# Designing a nanobody against a bacterial MmcQ/YjbR family protein

A tryptophan sits in a loop at this site, offering a broad aromatic surface for a binder to cover. It belongs to our target, a bacterial DNA-binding protein of the MmcQ/YjbR family. Every structure and outcome here is computed, and none has been tested experimentally.

Target sequence: MDAEWLRKLCLSFPGTTEQIQWGYDLLFKVGGKMFAITPLEPAPVCLSFKASPETFAELTERQNIIPAPYLARAQWVGLQTRDALGHDELAELLRESYEMILAKLPKKMQEAIASGRSAGRAGRGGAGRRKKERSLEVAKKLRVGKKRKTRR

Starting nanobody: QVQLQESGGGLVMTGGSLRLSCAVSGRLADRANTAWFRQAPGKEREFVSGMRADGITTYSADSVKDRFTISRDKTKNTVYLQMNSLKPEDTAVYYCAAYVYDSDDDDDTYYEYDYWGQGTQVTVSS

The predicted pose of the binder on its target:
């Protein structure tokens, strides 16, 4: 997969926002909680996401898929290569990660997301991020990173 | 769960060098992604350079990547920022920071925590 494909897929899930953490990690969140992480710069793990217990056990037996460092107890997996999974399988797994994180949010927040209401203000309320501005900033970094990594 | 103590700040001439140190301790210290941030008067805090918990993977802001190097001494549990070719615009309070994912014993829950040192002043004179 590439970063633009990943971003387009994840942002298609209702209530999903994106966040650049410390300039080098791109986080996809629903209700303020991560369901996928991808670095914007080279790293040993190129994508991490949450799995069910059964899926975690099966995926971590495959080549180039490991328990995500420091998130393995929460059953996150890490892909060591961009081609560790085919696009169709990865898309389903990312949707499942999203759904598992969504299901743990407060019920009123889940209902707001299902009805098309924004959930990006959960927890801290009023946090000043704007989806449009963040998406534009991410697109700029991804354009640079396609051929050369952005240095921060 | 993570404690950070900076040192090594001071006054230096343009073109000079300083090395900042950050002692990292606490229960979650071994899992911490660490970074240096800086804040000049009247400006927002900005990322300078960071290191993943693996102690190997590093990142630096474009404005400093050719002059500043982050490193770690694992035996002392200390993160360093070597600052070379210093300029007046590098004058700021420098903060050590840590970012930690902590996964609960529950299968479905994780938490994100930020920890910050108190800062050390770096002043670069003309």
């Amino acid at each position: 997969m590439d970063a633009e494909w990943l971003r387009k897929l994840c942002l298609s899930f209702p209530g999903t926002t994106e966040q650049i953490q410390w300039g080098y990690d791109l986080l996809f969140k629903v209700g303020g909680k991560m369901f996928a992480i991808t670095p914007l710069e080279p790293a040993p793990v190129c994508l991490s996401f949450k799995a069910s217990p059964e899926t975690f056990a099966e995926l971590t037996e495959r080549q180039n898929i490991i328990p995500a460092p420091y998130l393995a107890r929460a059953q996150w997996v890490g892909l060591q290569t961009r081609d560790a999974l085919g696009h169709d399988e990865l898309a389903e797994l990312l949707r499942e990660s999203y759904e598992m994180i969504l299901a743990k949010l407060p019920k009123k927040m889940q209902e707001a997301i299902a009805s098309g209401r924004s959930a990006g203000r959960a927890g801290r309320g009023g946090a000043g991020r704007r989806k449009k501005e963040r998406s534009l900033e991410v697109a700029k970094k991804l354009r640079v990173g396609k051929k050369r990594k952005t240095r921060r | 769960q993570v404690q950070l103590q900076e040192s090594g700040g001071g006054l230096v001439m343009t073109g000079g060098s300083l090395r900042l140190s950050c002692a990292v301790s606490g229960r979650l210290a071994d899992r911490a992604n660490t970074a240096w941030f800086r804040q000049a008067p009247g400006k927002e805090r900005e990322f300078v350079s960071g290191m993943r918990a693996d102690g190997i993977t590093t990142y630096s802001a474009d404005s400093v990547k050719d002059r500043f190097t982050i490193s770690r001494d694992k035996t002392k549990n200390t993160v360093y920022l070597q600052m070379n070719s210093l300029k007046p615009e590098d004058t700021a309070v420098y903060y050590c920071a840590a970012y930690v994912y902590d996964s609960d014993d529950d299968d479905d829950t994780y938490y994100e925590y930020d920890y910050w040192g108190q800062g050390t002043q770096v002043t670069v004179s003309s």

Numbering runs sequentially along each chain, without an antibody scheme. Swaps are always in the binder, and each step is compared with the parent, the best design so far.

Initially, binder Ala35, Phe37, Ala97 and Tyr99 surround that tryptophan, target Trp22. Binder Phe47, Arg52 and Tyr59 lie against target Tyr24, while CDR3 reaches a hydrophobic patch including target Met34, Ile37 and Leu71.

1. R52K in CDR2, with D104F and Y110F in CDR3, is predicted to be damaging. The pose shifts. Lysine keeps arginine's contact with target Tyr24 and salt bridge to Asp25, but loses Ala43. Binder Phe110 retains target Leu71 and Trp76 and adds Ala74, while position 104 still has no steady partner. These small differences do not clearly explain the result.

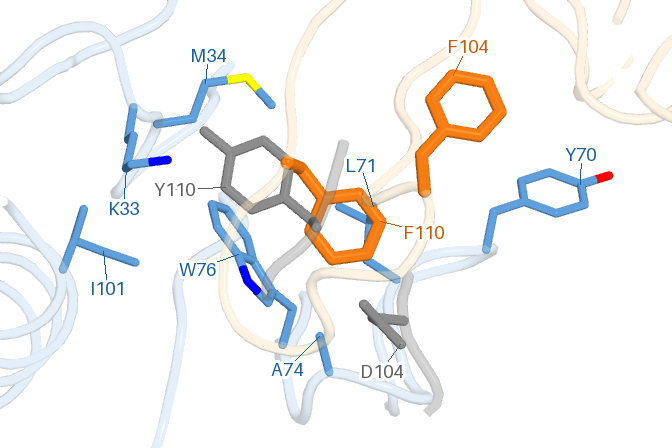
Y110F and D104F with target Met34, Leu71, Ala74 and Trp76, showing old side chains in gray, new ones in orange and target residues in blue. Only one of the repeated predictions is pictured each time, with dashes for its possible hydrogen bonds; only those that persist from model to model count as bonds in the text.

2. With R31Y in CDR1 and D104E and D107R in CDR3, the modelled interface deteriorates sharply, leaving no reliable pose. Binder Arg31 lay against target Tyr70 and hydrogen-bonded to its backbone, which a rigid ring may be unable to reproduce. Neither aspartate had a steady contact, though the charge reversal could also matter.

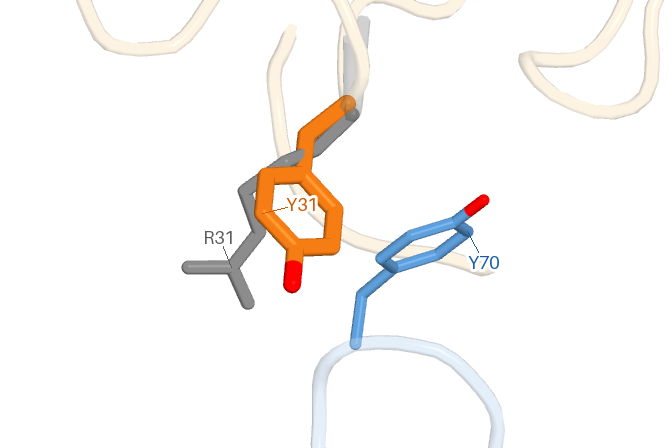
R31Y beside target Tyr70, with the variant overlaid on the parent's pose.

3. The CDR3 pair Y101K and Y110F is expected to give a much weaker binder, and the model cannot place it confidently. Binder Tyr101 covered target Met34 and Ile37, a nonpolar surface that probably suits a charge poorly. Phe110 kept its contacts in step 1, making lysine the likelier cause.

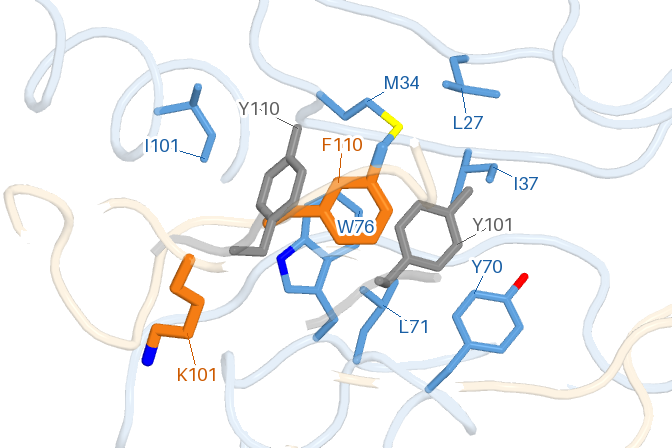
Y101K and Y110F among target Met34, Ile37, Leu71 and Trp76.

4. Y59M in CDR2, plus Y101R and T109N in CDR3, is predicted to be very damaging. No dependable pose emerges. A positive charge again replaces the ring facing target Met34 and Ile37, and the ring against target Tyr24 and Glu41 goes too. Binder Thr109 had no steady partner.

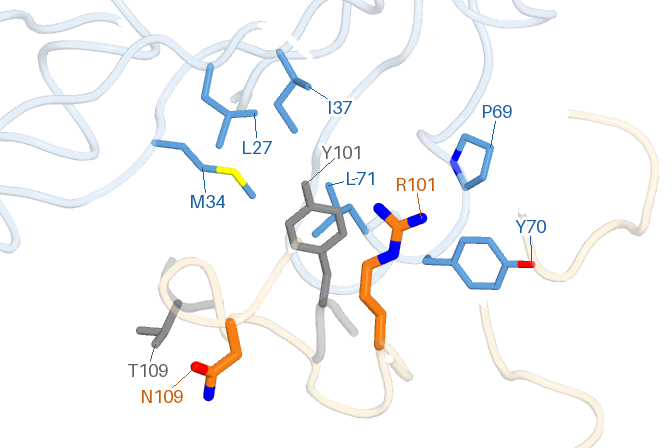
Y101R and T109N with target Leu27, Met34, Ile37 and Leu71.

5. The CDR2 swaps A53I and Y59V make the modelled interface deteriorate. Valine still touches target Glu41 but seems too short to reach Tyr24. Isoleucine meets target Tyr70 as alanine did, yet the pose moves and binder Arg31 loses its hydrogen bond there.

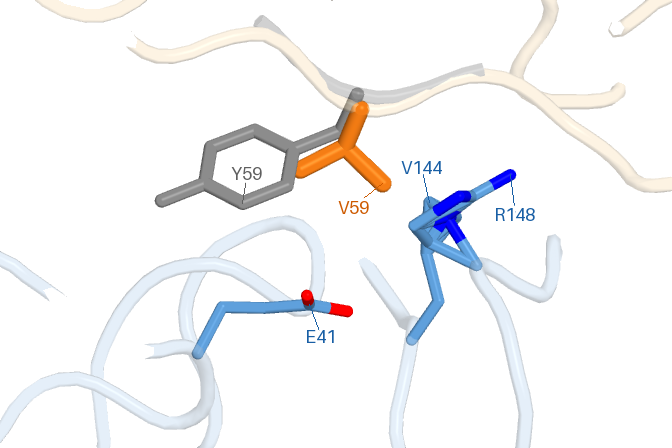
Y59V near target Glu41, with the parent overlaid on the new pose.

6. Y99S, D108E and Y110W, all in CDR3, yield what is expected to be a far weaker binder. In a shifted pose, serine hydrogen-bonds to target Gln21 and still touches Trp22, but offers much less surface than tyrosine. Glutamate keeps the salt bridge to target Lys104 and loses that to Lys50. The new tryptophan retains target Leu71 and trades Trp76 for Ala74. Any of these could contribute.

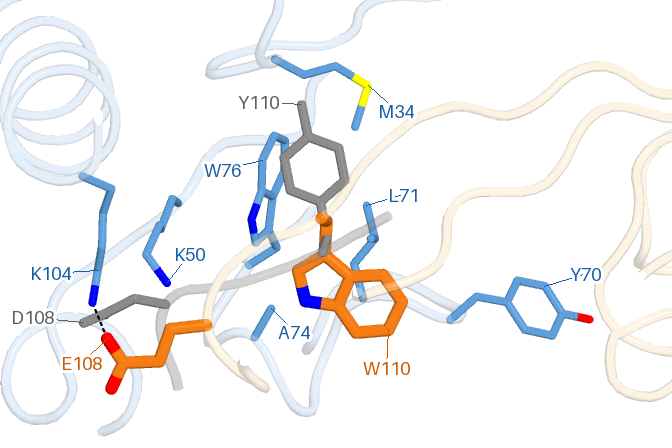
Y110W and D108E with target Lys50, Leu71, Ala74, Trp76 and Lys104.

7. R31Q in CDR1 and D105N in CDR3 are predicted to be severely damaging, with no convincing placement. Binder Asp105 had no steady contact, so suspicion falls on position 31. Glutamine can donate hydrogen bonds, but lacks arginine's reach and charge beside target Tyr70.

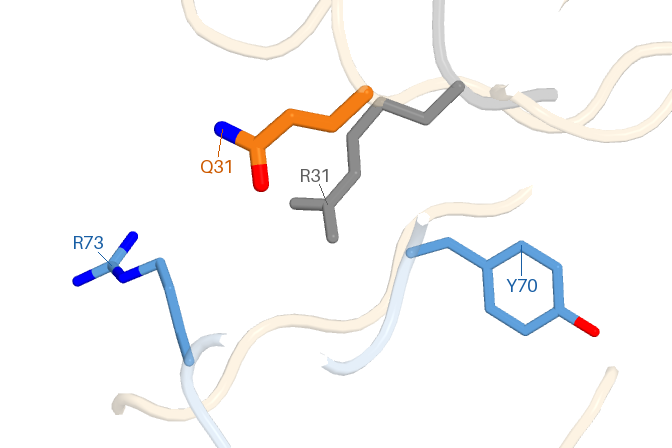
R31Q near target Tyr70 and Arg73.

8. Under A53T in CDR2 and Y99T and T109W in CDR3, the modelled interface deteriorates badly and the pose becomes uncertain. Threonines replace nonpolar packing against target Tyr70 and against Gln21 and Trp22, perhaps burying their hydroxyls unfavorably. The tryptophan adds bulk where there was no steady contact.

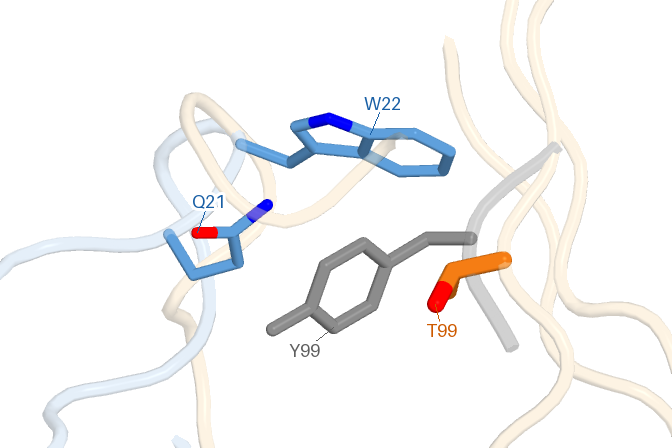
Y99T beside target Gln21 and Trp22, with the variant overlaid on the parent's pose.

9. A much weaker binder is expected from Y99A and D107Y in CDR3. The model settles on no trustworthy pose. Alanine probably covers too little of target Gln21 and Trp22, though the new ring at the previously unengaged position 107 may share responsibility.

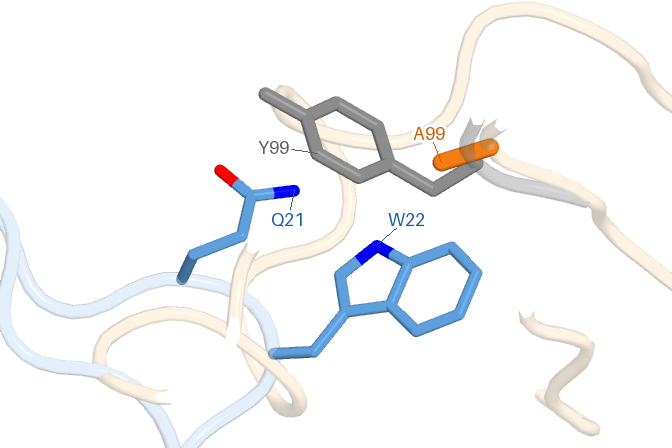
Y99A beside target Gln21 and Trp22, with the variant overlaid on the parent's pose.

10. Y99V and D107G, at the same positions, are predicted to be tolerated, roughly matching the parent without replacing it. Valine preserves packing on target Gln21 and Trp22, and glycine just grazes Ala74. A ring therefore seems optional at position 99. Valine is larger than alanine and less polar than serine or threonine, which may account for the difference.

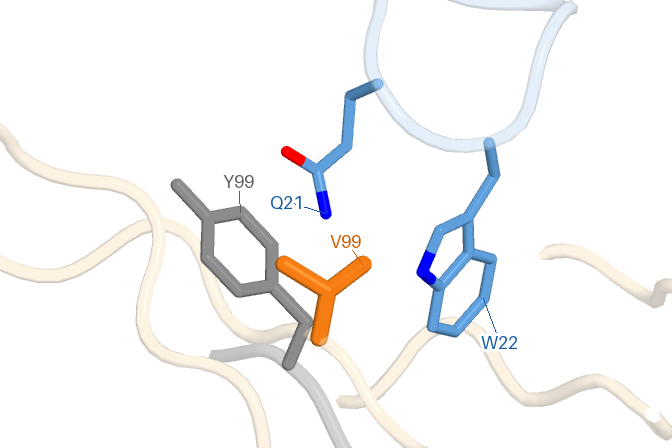
Y99V with target Gln21 and Trp22.

11. Combining Y59T in CDR2 with Y99D and Y101R in CDR3 is predicted to be highly damaging, and no credible pose remains. The tyrosines that met target Tyr24, Trp22 and Met34 all become polar or charged, probably a costly exchange on these largely nonpolar surfaces.

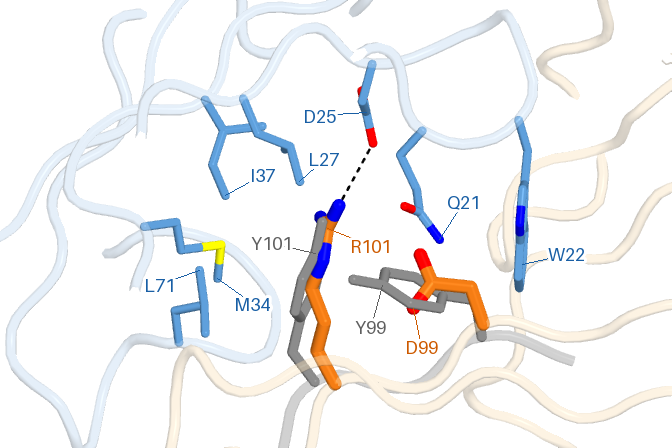
Y101R and Y99D with target Gln21, Trp22, Met34 and Ile37.

12. With A53P in CDR2 and E112L in CDR3, the modelled interface improves, and this design becomes the parent. Leucine gives up glutamate's salt bridge to target Lys29 and packs against Gln21 and Leu27. Proline keeps alanine's contact with target Tyr70 and may stiffen its loop. As the pose shifts, binder Tyr110 gains a backbone-to-backbone hydrogen bond with target Met34, while binder Arg31 loses its bond to Tyr70, so that bond appears dispensable. Neither swap can be credited alone.

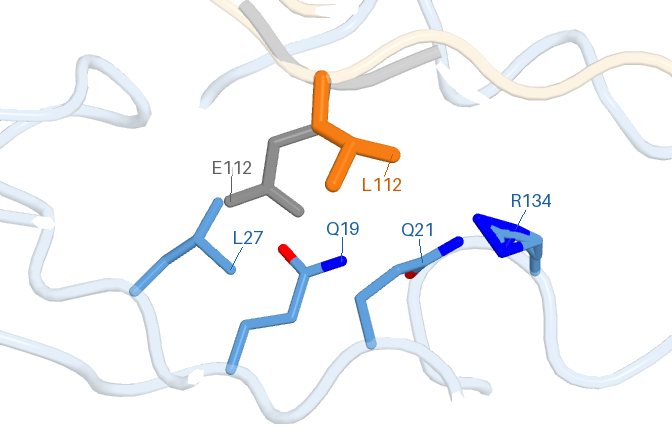
E112L with target Gln19, Gln21 and Leu27, with the parent overlaid on the new pose.

13. N33F in CDR1, with D108E and Y110F in CDR3, is expected to make a weaker binder. Binder Asn33 rested on target Tyr24, whereas phenylalanine only brushes Trp22 and Asp25. Binder Thr34 and Arg52 also lose a backbone hydrogen bond and packing, respectively, at Tyr24. These losses apparently outweigh the gains: glutamate trades target Ala74 for a salt bridge to Lys50, and binder Phe110 adds target Trp76.

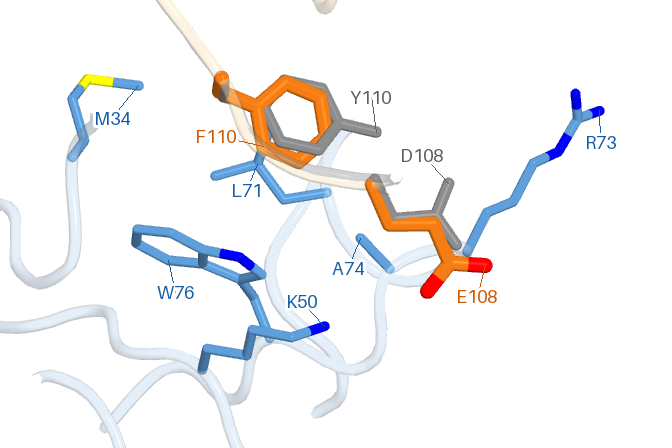
Y110F and D108E with target Met34, Lys50, Leu71, Ala74 and Trp76.

14. After N33I in CDR1, P53S in CDR2 and Y113L in CDR3, the modelled interface deteriorates greatly. The pose moves, and position 33 leaves target Tyr24 for Tyr70. Serine gives up Tyr70 to hydrogen-bond with target Asp25, while position 113 stays unengaged. Binder Thr34 and Tyr99 lose their hold on Tyr24, and binder Tyr59 its hydrogen bond to the backbone of target Pro42. Disruption around Tyr24 is again a plausible cause.

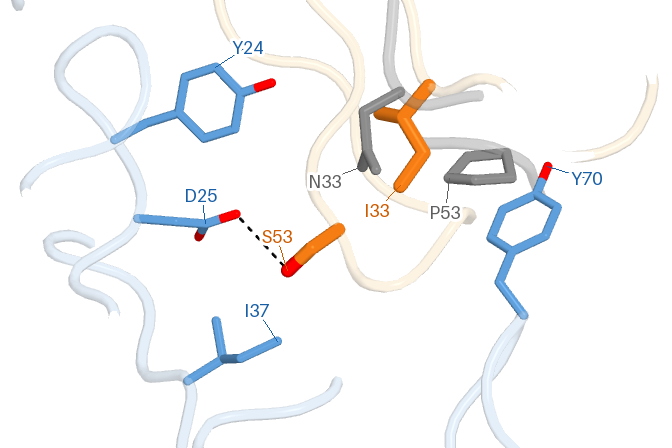
P53S and N33I with target Tyr24, Asp25 and Tyr70, with the parent overlaid on the new pose.

15. I56V in CDR2, with Y113K and D114E in CDR3, is predicted to be advantageous and is carried forward. Binder Asp114 scarcely reached target Gln21 and Lys146. The longer glutamate hydrogen-bonds to target Gln21 and Trp22 and packs on the latter. It is the likeliest contributor, since positions 56 and 113 make no steady contact before or after. The shifted pose does cost binder Tyr59 and Tyr111 their hydrogen bonds to target Pro42 and Lys33, and binder Tyr110 its packing on Met34.

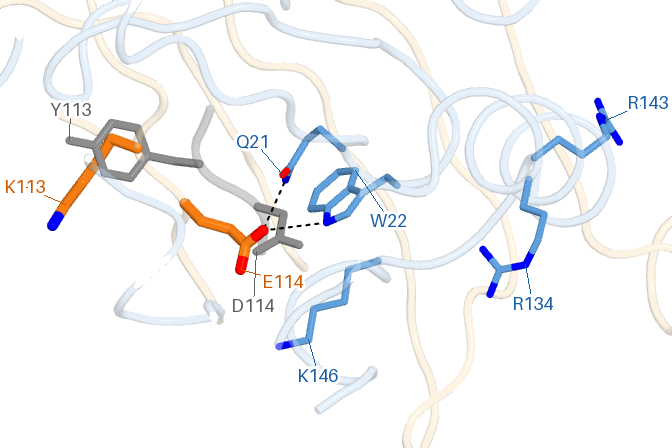
D114E and Y113K with target Gln21, Trp22 and Lys146.

16. R31W in CDR1 and A97M in CDR3 are expected to give a far weaker binder. The positions still touch target Tyr70 and Trp22, respectively, but target Tyr24 loses packing from binder Asn33 and backbone hydrogen bonds from binder Thr34 and Met51. The added bulk may prevent close seating.

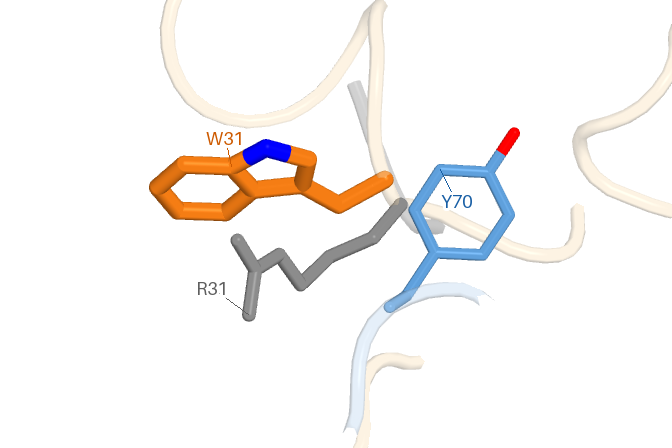
R31W beside target Tyr70.

The best design overall comes from step 15 and carries A53P, I56V, E112L, Y113K and D114E. Its modelled interface is confident and far better than the starting one.

Final nanobody: QVQLQESGGGLVMTGGSLRLSCAVSGRLADRANTAWFRQAPGKEREFVSGMRPDGVTTYSADSVKDRFTISRDKTKNTVYLQMNSLKPEDTAVYYCAAYVYDSDDDDDTYYLKEYWGQGTQVTVSS

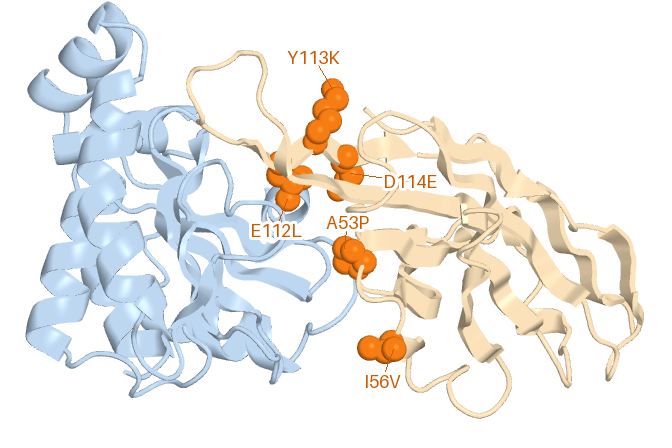
The final complex, with the target in pale blue, the binder in pale orange and side chains that differ from the start as orange spheres.

The predictions favor a binder that encloses target Trp22 and Tyr24, though every swap was tested in combination, so individual preferences are inferences. Around Trp22, they favor binder Ala35, Phe37, a small residue at 97, tyrosine or valine at 99, and glutamate at 114 for hydrogen bonding. Around Tyr24, they favor binder Asn33, Phe47 and Tyr59, backbone hydrogen bonds from Thr34 and Met51, and Arg52, which also pairs with target Asp25.

The hydrophobic patch at target Leu27, Met34, Ile37 and Leu71 appears to want rings at binder 101 and 110 and leucine at 112. Target Tyr70 is best served by binder Arg31 and Pro53. The models argue against positive charge at 101, tiny or strongly polar side chains at 99, replacing Arg31 or Tyr59, and added bulk that unsettles Tyr24, even when a new salt bridge forms elsewhere.